Interviewer: The target is 2-phosphoglycerate kinase from Candidatus Kaiserbacteria, possibly one domain of it: MYPNVQKYNKMWSQGKIDRPLVVLIGGYAGTGKSTLAKQLLDQFPFTNILQTAVLRAILRMFISREKNPFLYVHTYDLPIIDVGERTVSLYDRYRAQVEPIAMSINKIVEFAGTEKQQRIIEGAHVLPEFLHIEPSVIPVEIYLKVSDVDLHKRTIAGPTHNRTLSTRQFKTARAIHDQIIKDAKSMGKEVYEIDEAYSKAMRYIDISLERYFDLEIHLADFFGALADVYRIDTSEARGA

The starting binder is this nanobody: EVQLVESGGGLVQAGGSLRLSCVASGIDISDHYMAWYRQPPGNERDWVATIFTSGSKAADSVKGRFTVSRDNAKNTLYLQMNSLEPEDTATYYCWDYASAIWGQGTLVTVSS

This is the structural model for those sequences.
């Protein structure tokens, strides 16, 4: 049972709260992001799921291959890009692909805040070092992993895409997968396995909403103290 | 040729300040996401701070002490480092995300 989720959803439907929940789901392909996003869609008034792969496709209409060649390959083919004599690691290539996508993600989250729209965004391009989220939303970041390499081979192949990676491509995929998770952990982010993702995600959302409600109480107390010093009516501030 | 060149490192006493510079040539870094990383002796590179098109984000270990900024007219990224601690000793690297280019690094040594 998730009491803060129930409270938030009720207050949202009543128009008593206008700070939208924004759920961001990161992790490499085959880690269960789409499944988790769909499950969360059943629990919240999100109207759709934004997949970051769609952003990559759109951005190639505006950013030429000459300006960003890394945007023009699937992640498992990043090693193929000719960088001349430069030393550029695999993950540096991935960061270059992600950068314009992350700009779009940050803007979409900002827009969610100004438009009072709850959102769920999922994709391998959700990386913690790139997220710059203003306080107009309640952000929840969740990162998914698959520790079992043999399981990952099966889930990355997936029944929906009928894709089989070469040995090199899968090695590349695992390297990116592992670095996403290493970075997420180093920045204190929630990282879950594919089989525990839903229950832990719901728990984490509930805790995040509790922290938001606790913050609102402390701000109301602060404005009350300020109003006593300056003889200001605080009734409107507590309702904001 | 596209290059990022860091400067401004050196020896400083604990509690002191330094400002690092990263001058870009061969690319226009206006509106790029850029970052500072550091590599302590014998350790991996650690993220320090990222500058976005508006705003910035810093690692918890340097939050409130380090400020990243840029001057688009000079095509230069800055890192203002205040209240330096011996644990801040590292080679500091400038990074441009979009081009996947590192600078060569500038050494900062903080003495107790």
């Amino acid at each position: 049972m998730y009491p803060n989720v129930q409270k938030y959803n009720k207050m949202w439907s009543q128009g008593k709260i206008d700070r939208p929940l924004v759920v961001l789901i990161g992790g490499y392909a085959g880690t269960g992001k789409s499944t988790l996003a769909k499950q969360l869609l059943d629990q919240f008034p999100f109207t759709n799921i934004l997949q970051t792969a769609v952003l990559r496709a759109i951005l190639r209409m505006f950013i030429s291959r000459e300006k960003n060649p890394f945007l023009y390959v699937h992640t498992y083919d990043l090693p193929i890009i000719d960088v001349g004599e430069r030393t550029v690691s695999l993950y540096d290539r991935y960061r270059a692909q992600v950068e314009p996508i992350a700009m779009s993600i940050n803007k979409i989250v900002e827009f969610a805040g100004t438009e009072k729209q709850q959102r769920i965004i999922e994709g391998a391009h959700v990386l913690p070092e790139f997220l710059h989220i203003e306080p107009s939303v309640i952000p929840v970041e969740i990162y998914l992993k698959v520790s079992d390499v043999d399981l990952h081979k099966r889930t990355i192949a997936g029944p929906t895409h009928n894709r089989t990676l070469s040995t090199r491509q899968f090695k590349t995929a695992r390297a990116i997968h592992d670095q996403i998770i290493k970075d997420a952990k180093s920045m204190g982010k929630e990282v879950y396995e594919i089989d525990e993702a839903y229950s832990k995600a719901m728990r984490y959302i509930d805790i995040s909403l509790e922290r938001y409600f606790d913050l609102e109480i402390h701000l109301a107390d602060f404005f009350g103290a300020l109003a006593d010093v300056y003889r200001i009516d605080t009734s409107e501030a507590r309702g904001a | 040729e596209v290059q990022l060149v860091e400067s401004g490192g050196g020896l400083v006493q604990a509690g002191g300040s330094l400002r690092l510079s990263c001058v870009a040539s061969g690319i226009d870094i206006s509106d790029h996401y850029m970052a500072w990383y550091r590599q302590p002796p014998g350790n991996e590179r650690d993220w320090v701070a990222t500058i976005f098109t508006s705003g910035s984000k810093a690692a918890d270990s340097v939050k409130g002490r380090f400020t990243v900024s840029r001057d688009n007219a000079k095509n230069t990224l800055y890192l203002q480092m205040n209240s330096l601690e011996p644990e801040d000793t590292a080679t500091y690297y400038c990074w441009d995300y979009a081009s996947a280019i590192w600078g060569q690094g500038t050494l900062v040594t903080v003495s107790s």

How does it sit?

Designer: Every structure and binding effect here is computed rather than measured. Numbering runs sequentially along each chain, not by an antibody scheme.

In CDR1, Tyr33 lies against the target's Glu99, Ala102, Met103 and Phe130 and hydrogen-bonds to its Asn106. In CDR2, Phe52 rests on target Phe130 and His132. CDR3's Trp95 and Tyr97 cover a helical stretch of the target bearing Asp92, Arg95 and Glu99, with framework residues alongside.

Interviewer: How does S56V/A98V change predicted affinity?

Designer: It falls sharply. Binder Ser56 only grazes target His132, and binder Ala98 brushes the area around target Glu99. With both valines, no reliable binding pose emerges. Their branched side chains may crowd these margins, but either could be responsible.

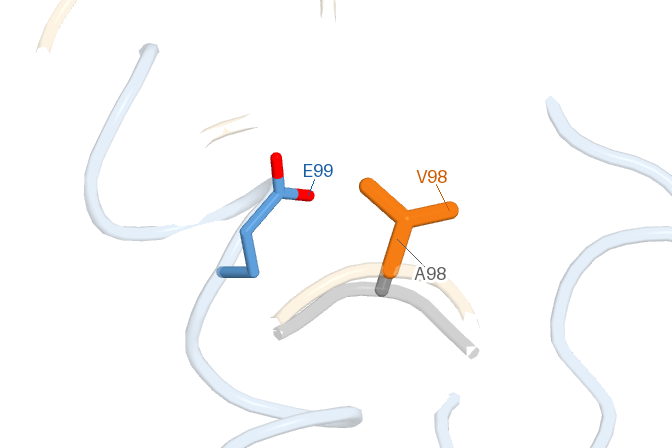
A98V overlaid on the earlier pose near target Glu99, with the old side chain gray, the new one orange and the target blue. Dashes in these pictures mark polar contacts in a single prediction; the text counts only contacts that most of the models share.

Interviewer: Is Y97F an improvement or a regression?

Designer: A predicted regression. The ring still meets target Arg95, Glu99 and Phe130, but loses its packing and hydrogen bond with target Glu129. The hydroxyl appears useful in this setting.

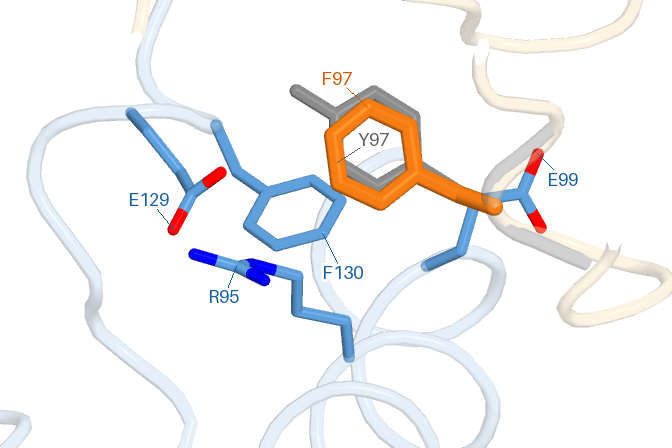
Y97F beside target Arg95, Glu99, Glu129 and Phe130.

Interviewer: What would you expect from D31R/Y33H/W95N?

Designer: Expect weaker binding. Binder Asp31 hardly reaches target Met103, but Tyr33 is well embedded and Trp95 covers target Asp92 and Arg95. Shrinking both aromatics plausibly costs packing, though the variant's placement is uncertain.

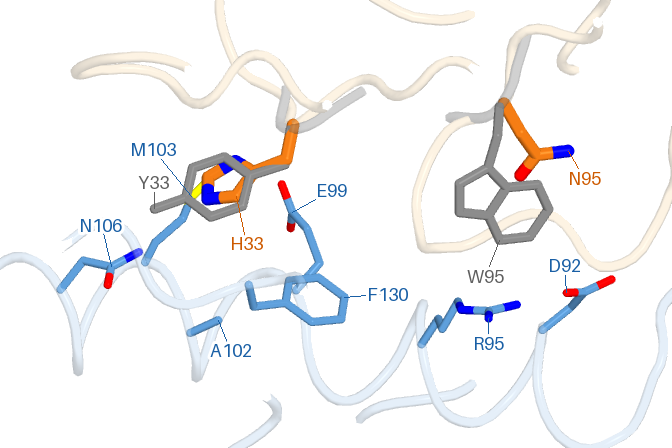
Y33H/W95N overlaid on the earlier pose, near target Asp92, Arg95, Glu99 and Asn106.

Interviewer: Would F52I strengthen binding?

Designer: No, it is predicted to weaken greatly, with no dependable pose. Isoleucine remains hydrophobic, but probably cannot reproduce the flat face that phenylalanine offers target Phe130 and His132.

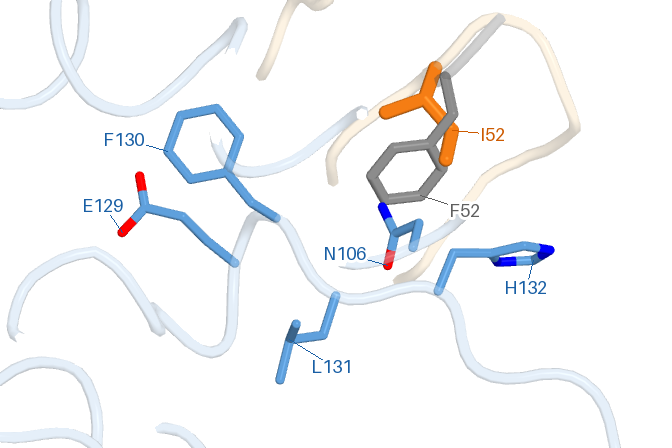
F52I beside target Phe130, Leu131 and His132.

Interviewer: What does Y33D/S56Y do to predicted affinity?

Designer: It drops steeply, and the binder finds no clear position. Aspartate removes the ring at binder position 33 and would bring negative charge toward target Glu99, while tyrosine adds bulk near target His132. Either could hurt.

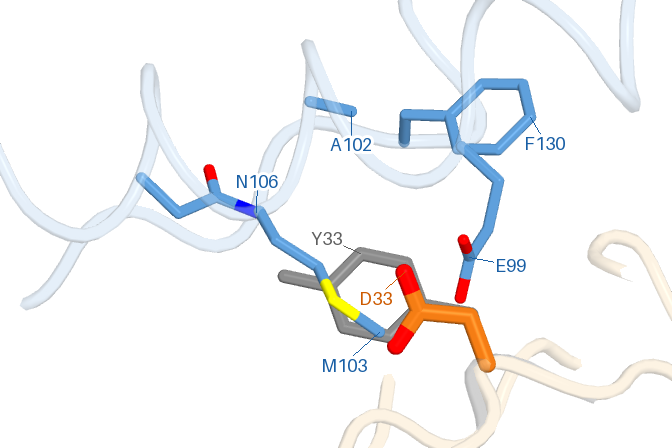
Y33D overlaid on the earlier pose, near target Glu99, Met103 and Asn106.

Interviewer: Is S54D/A58Y/A98R a step forward or back?

Designer: A predicted step forward, so it replaces the starting design as the reference. In CDR3, Arg98 packs against target Glu99 and forms a salt bridge that alanine could not. Binder Asp54 loses serine's backbone hydrogen bond to target His132 and sits near the like-charged target Glu110, while binder Tyr58 makes no lasting contact. The salt bridge is the likeliest benefit, but this trial does not isolate it.

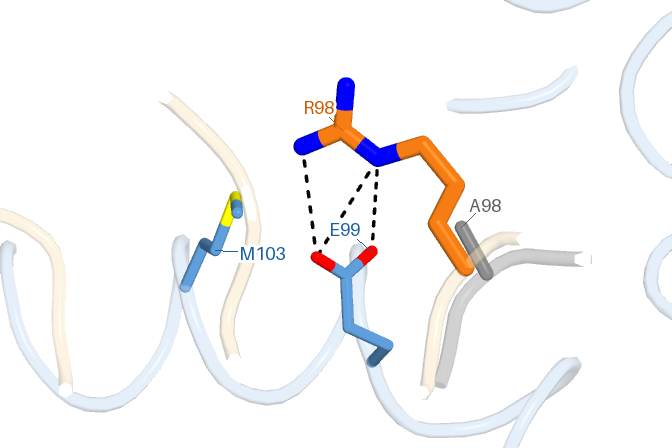
A98R beside target Glu99 and Met103.

Interviewer: What should we expect from Y33W?

Designer: Expect much weaker binding, without a credible pose. Tyrosine fits against target Glu99, Met103 and Phe130 while hydrogen-bonding to Asn106. Tryptophan is larger and lacks the hydroxyl, so being aromatic is apparently not enough.

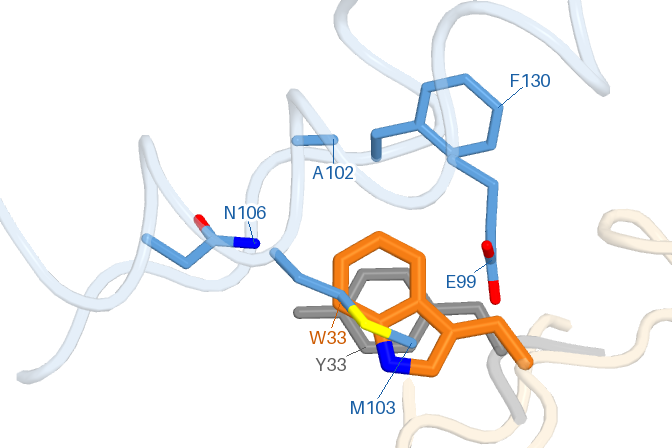
Y33W among target Glu99, Met103, Asn106 and Phe130.

Interviewer: Would Y33M/F52Y/S99P bind more strongly?

Designer: No, far more weakly in the prediction, and its placement is unresolved. Methionine removes the binder's Tyr33 ring, Tyr52 adds a hydroxyl near target Phe130 and His132, and proline constrains a backbone that hydrogen-bonds to target Arg86. Their effects cannot be separated.

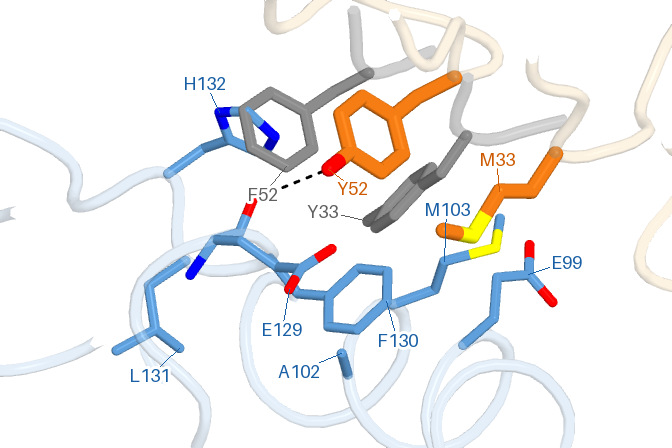
Y33M/F52Y near target Glu99, Met103, Phe130 and His132.

Interviewer: How does predicted affinity respond to Y33Q/G55E?

Designer: It falls a long way, leaving no trustworthy pose. Glutamine can hydrogen-bond but has no ring to lay against target Met103 and Phe130. Glutamate adds size and charge where binder Gly55 skims target His132. Both may contribute.

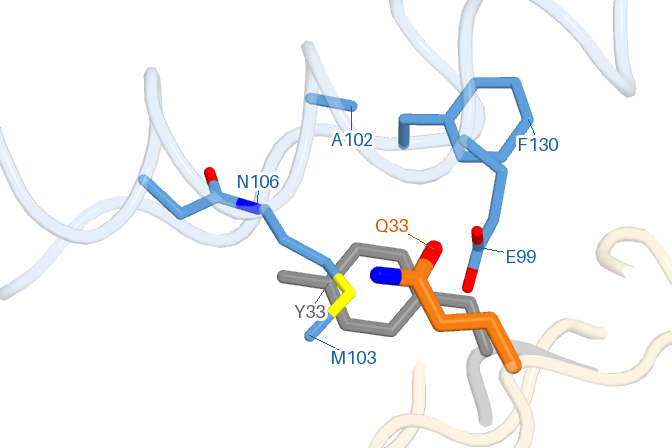
Y33Q beside target Met103, Asn106 and Phe130.

Interviewer: Is W95K/A100I an improvement or a regression?

Designer: A predicted improvement, and the new reference. Binder Lys95 trades tryptophan's packing for a salt bridge with target Asp92. Binder Ile100 reaches a hydrophobic patch of target Phe70, Ile81, Val88 and Ala96. CDR3 gives up contacts with target Arg86, while framework Trp47 gains packing on target Glu129. Either substitution could supply the gain.

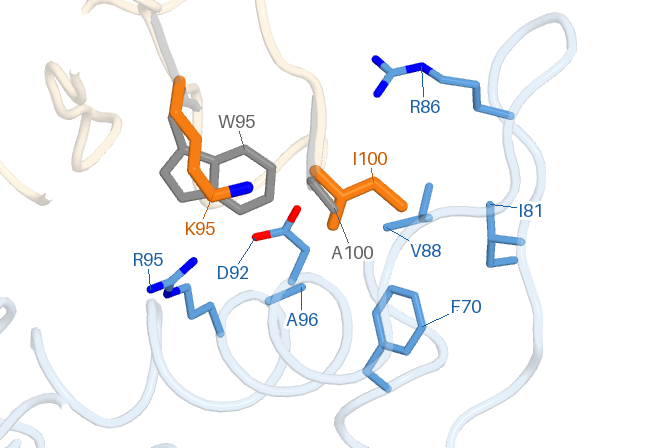
W95K/A100I near target Phe70, Ile81, Val88 and Asp92.

Interviewer: What would you expect with G55S?

Designer: Expect weaker binding. Serine packs against and hydrogen-bonds to target His132, which other binder residues now touch too. However, binder Tyr37, Trp47 and Thr50 lose contacts with target Glu129. The interface seems to shift toward the histidine at a net cost.

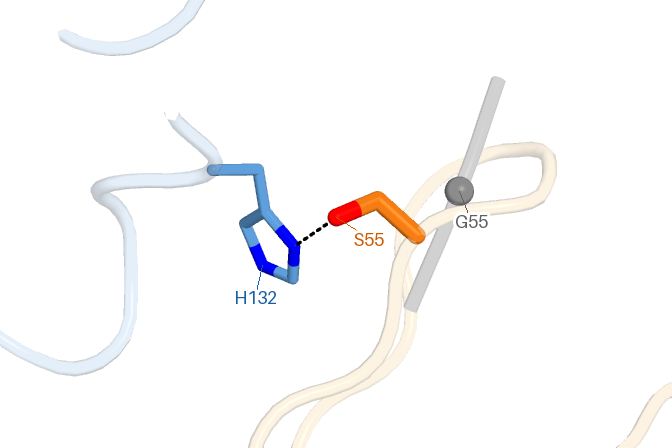
G55S beside target His132.

Interviewer: If the binder carried Y58A, would binding get stronger?

Designer: Yes, it is predicted to, and the restored alanine joins the reference. Neither side chain steadily touches the target, so direct contacts do not explain this, although binder Tyr97 gains packing on target Glu129. It suggests that A58Y was only a passenger earlier.

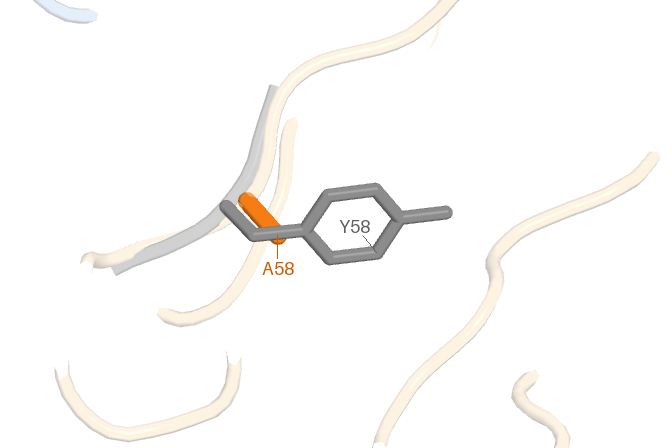
Y58A, with no target residue close enough to draw.

Interviewer: Describe the change in predicted affinity with G55L.

Designer: It falls sharply. Leucine rests against target His132, but binder Phe52 leaves target Phe130, Leu131 and His132 for Met103. As with serine, a side chain here seems to gain a local contact by disturbing more valuable ones.

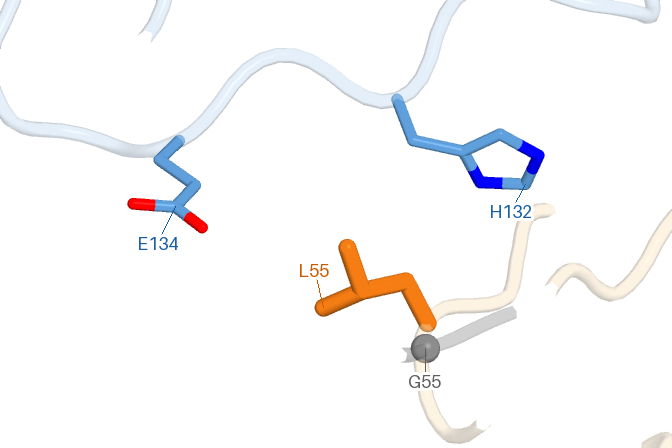
G55L near target His132 and Glu134.

Interviewer: Is K95Y better or worse than the reference?

Designer: Neither; predicted binding is on par, and lysine stays. Tyrosine replaces the salt bridge to target Asp92 with a hydrogen bond and packing, and binder Ile100 also meets that aspartate. The two arrangements appear to serve about equally.

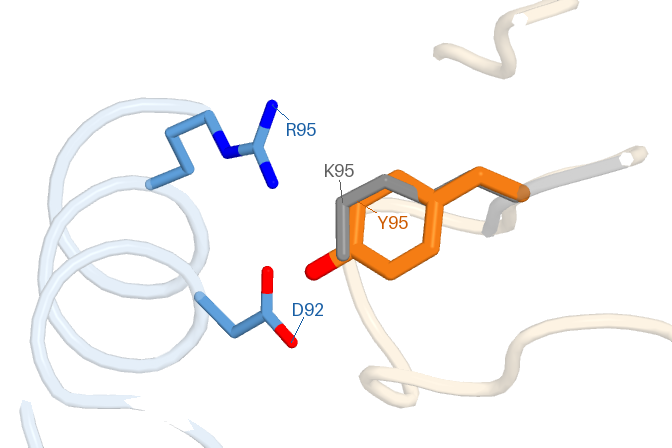
K95Y beside target Asp92 and Arg95.

Interviewer: What do you expect of Y33T/G55L?

Designer: Expect far weaker binding, with no settled pose. Threonine is probably too short to span tyrosine's site between target Glu99, Asn106 and Phe130. But G55L is already very unfavorable alone, so threonine's share is unknown.

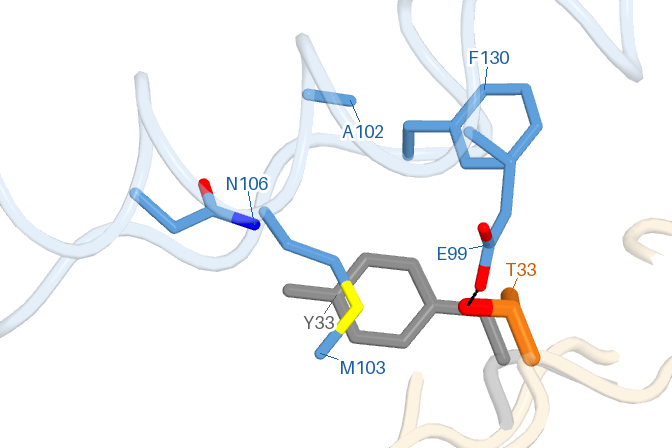
Y33T among target Glu99, Met103, Asn106 and Phe130.

Interviewer: Would Y97F/I100A strengthen binding?

Designer: Yes, in the prediction, and both are kept. Binder Phe97 retains packing on target Arg95, Glu99 and Phe130, though both it and binder Tyr37 now lack hydrogen bonds to target Glu129. Binder Ala100 leaves most of the hydrophobic patch and sits against target Val88 and Asp92. Binder Lys57 is also no longer near target Lys189, which may ease repulsion. Since Y97F alone was unfavorable in the starting design, either I100A outweighs its cost or its effect depends on the surrounding residues. The contacts do not settle which.

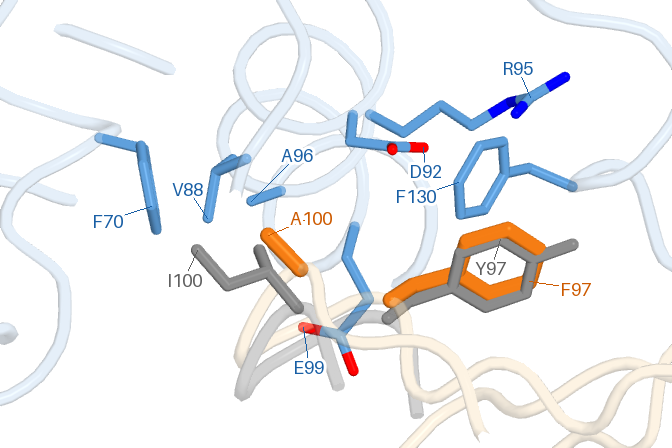
Y97F/I100A near target Val88, Asp92, Arg95, Glu99 and Phe130.

Interviewer: Which design comes out best overall?

Designer: The one carrying S54D/W95K/Y97F/A98R, predicted to bind far better than the start and with a confidently modelled interface: EVQLVESGGGLVQAGGSLRLSCVASGIDISDHYMAWYRQPPGNERDWVATIFTDGSKAADSVKGRFTVSRDNAKNTLYLQMNSLEPEDTATYYCKDFRSAIWGQGTLVTVSS

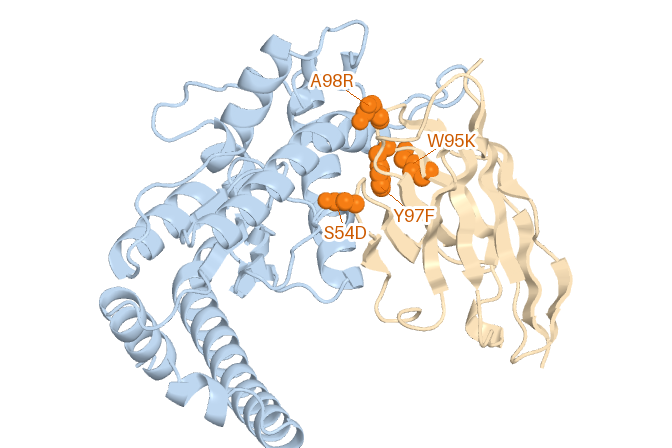
The whole final complex, with the target pale blue, the binder pale orange and side chains that differ from the start as orange spheres.

Interviewer: What does this target want from a binder?

Designer: The predictions favor tyrosine at binder position 33, packed on target Met103 and Phe130 and hydrogen-bonded to Asn106, and phenylalanine at 52, against target Phe130 and His132. Every variant replacing either fares worse, although only Y33W and F52I appear alone.

In CDR3, they favor partners for the target's acidic helix residues: lysine or tyrosine at 95 for Asp92, and probably arginine at 98 for Glu99. Binder position 97 keeps an aromatic ring, whose hydroxyl is dispensable in the best design, and alanine suffices at 100. Binder Tyr37, Glu44, Trp47, Lys57 and Trp102 add supporting contacts but are never varied, and Asp54 has no demonstrated benefit of its own.

The predictions also favor leaving binder Gly55 and Ala58 small, and avoiding extra contact with target His132 that comes at the expense of the hold on its Glu129 and Phe130.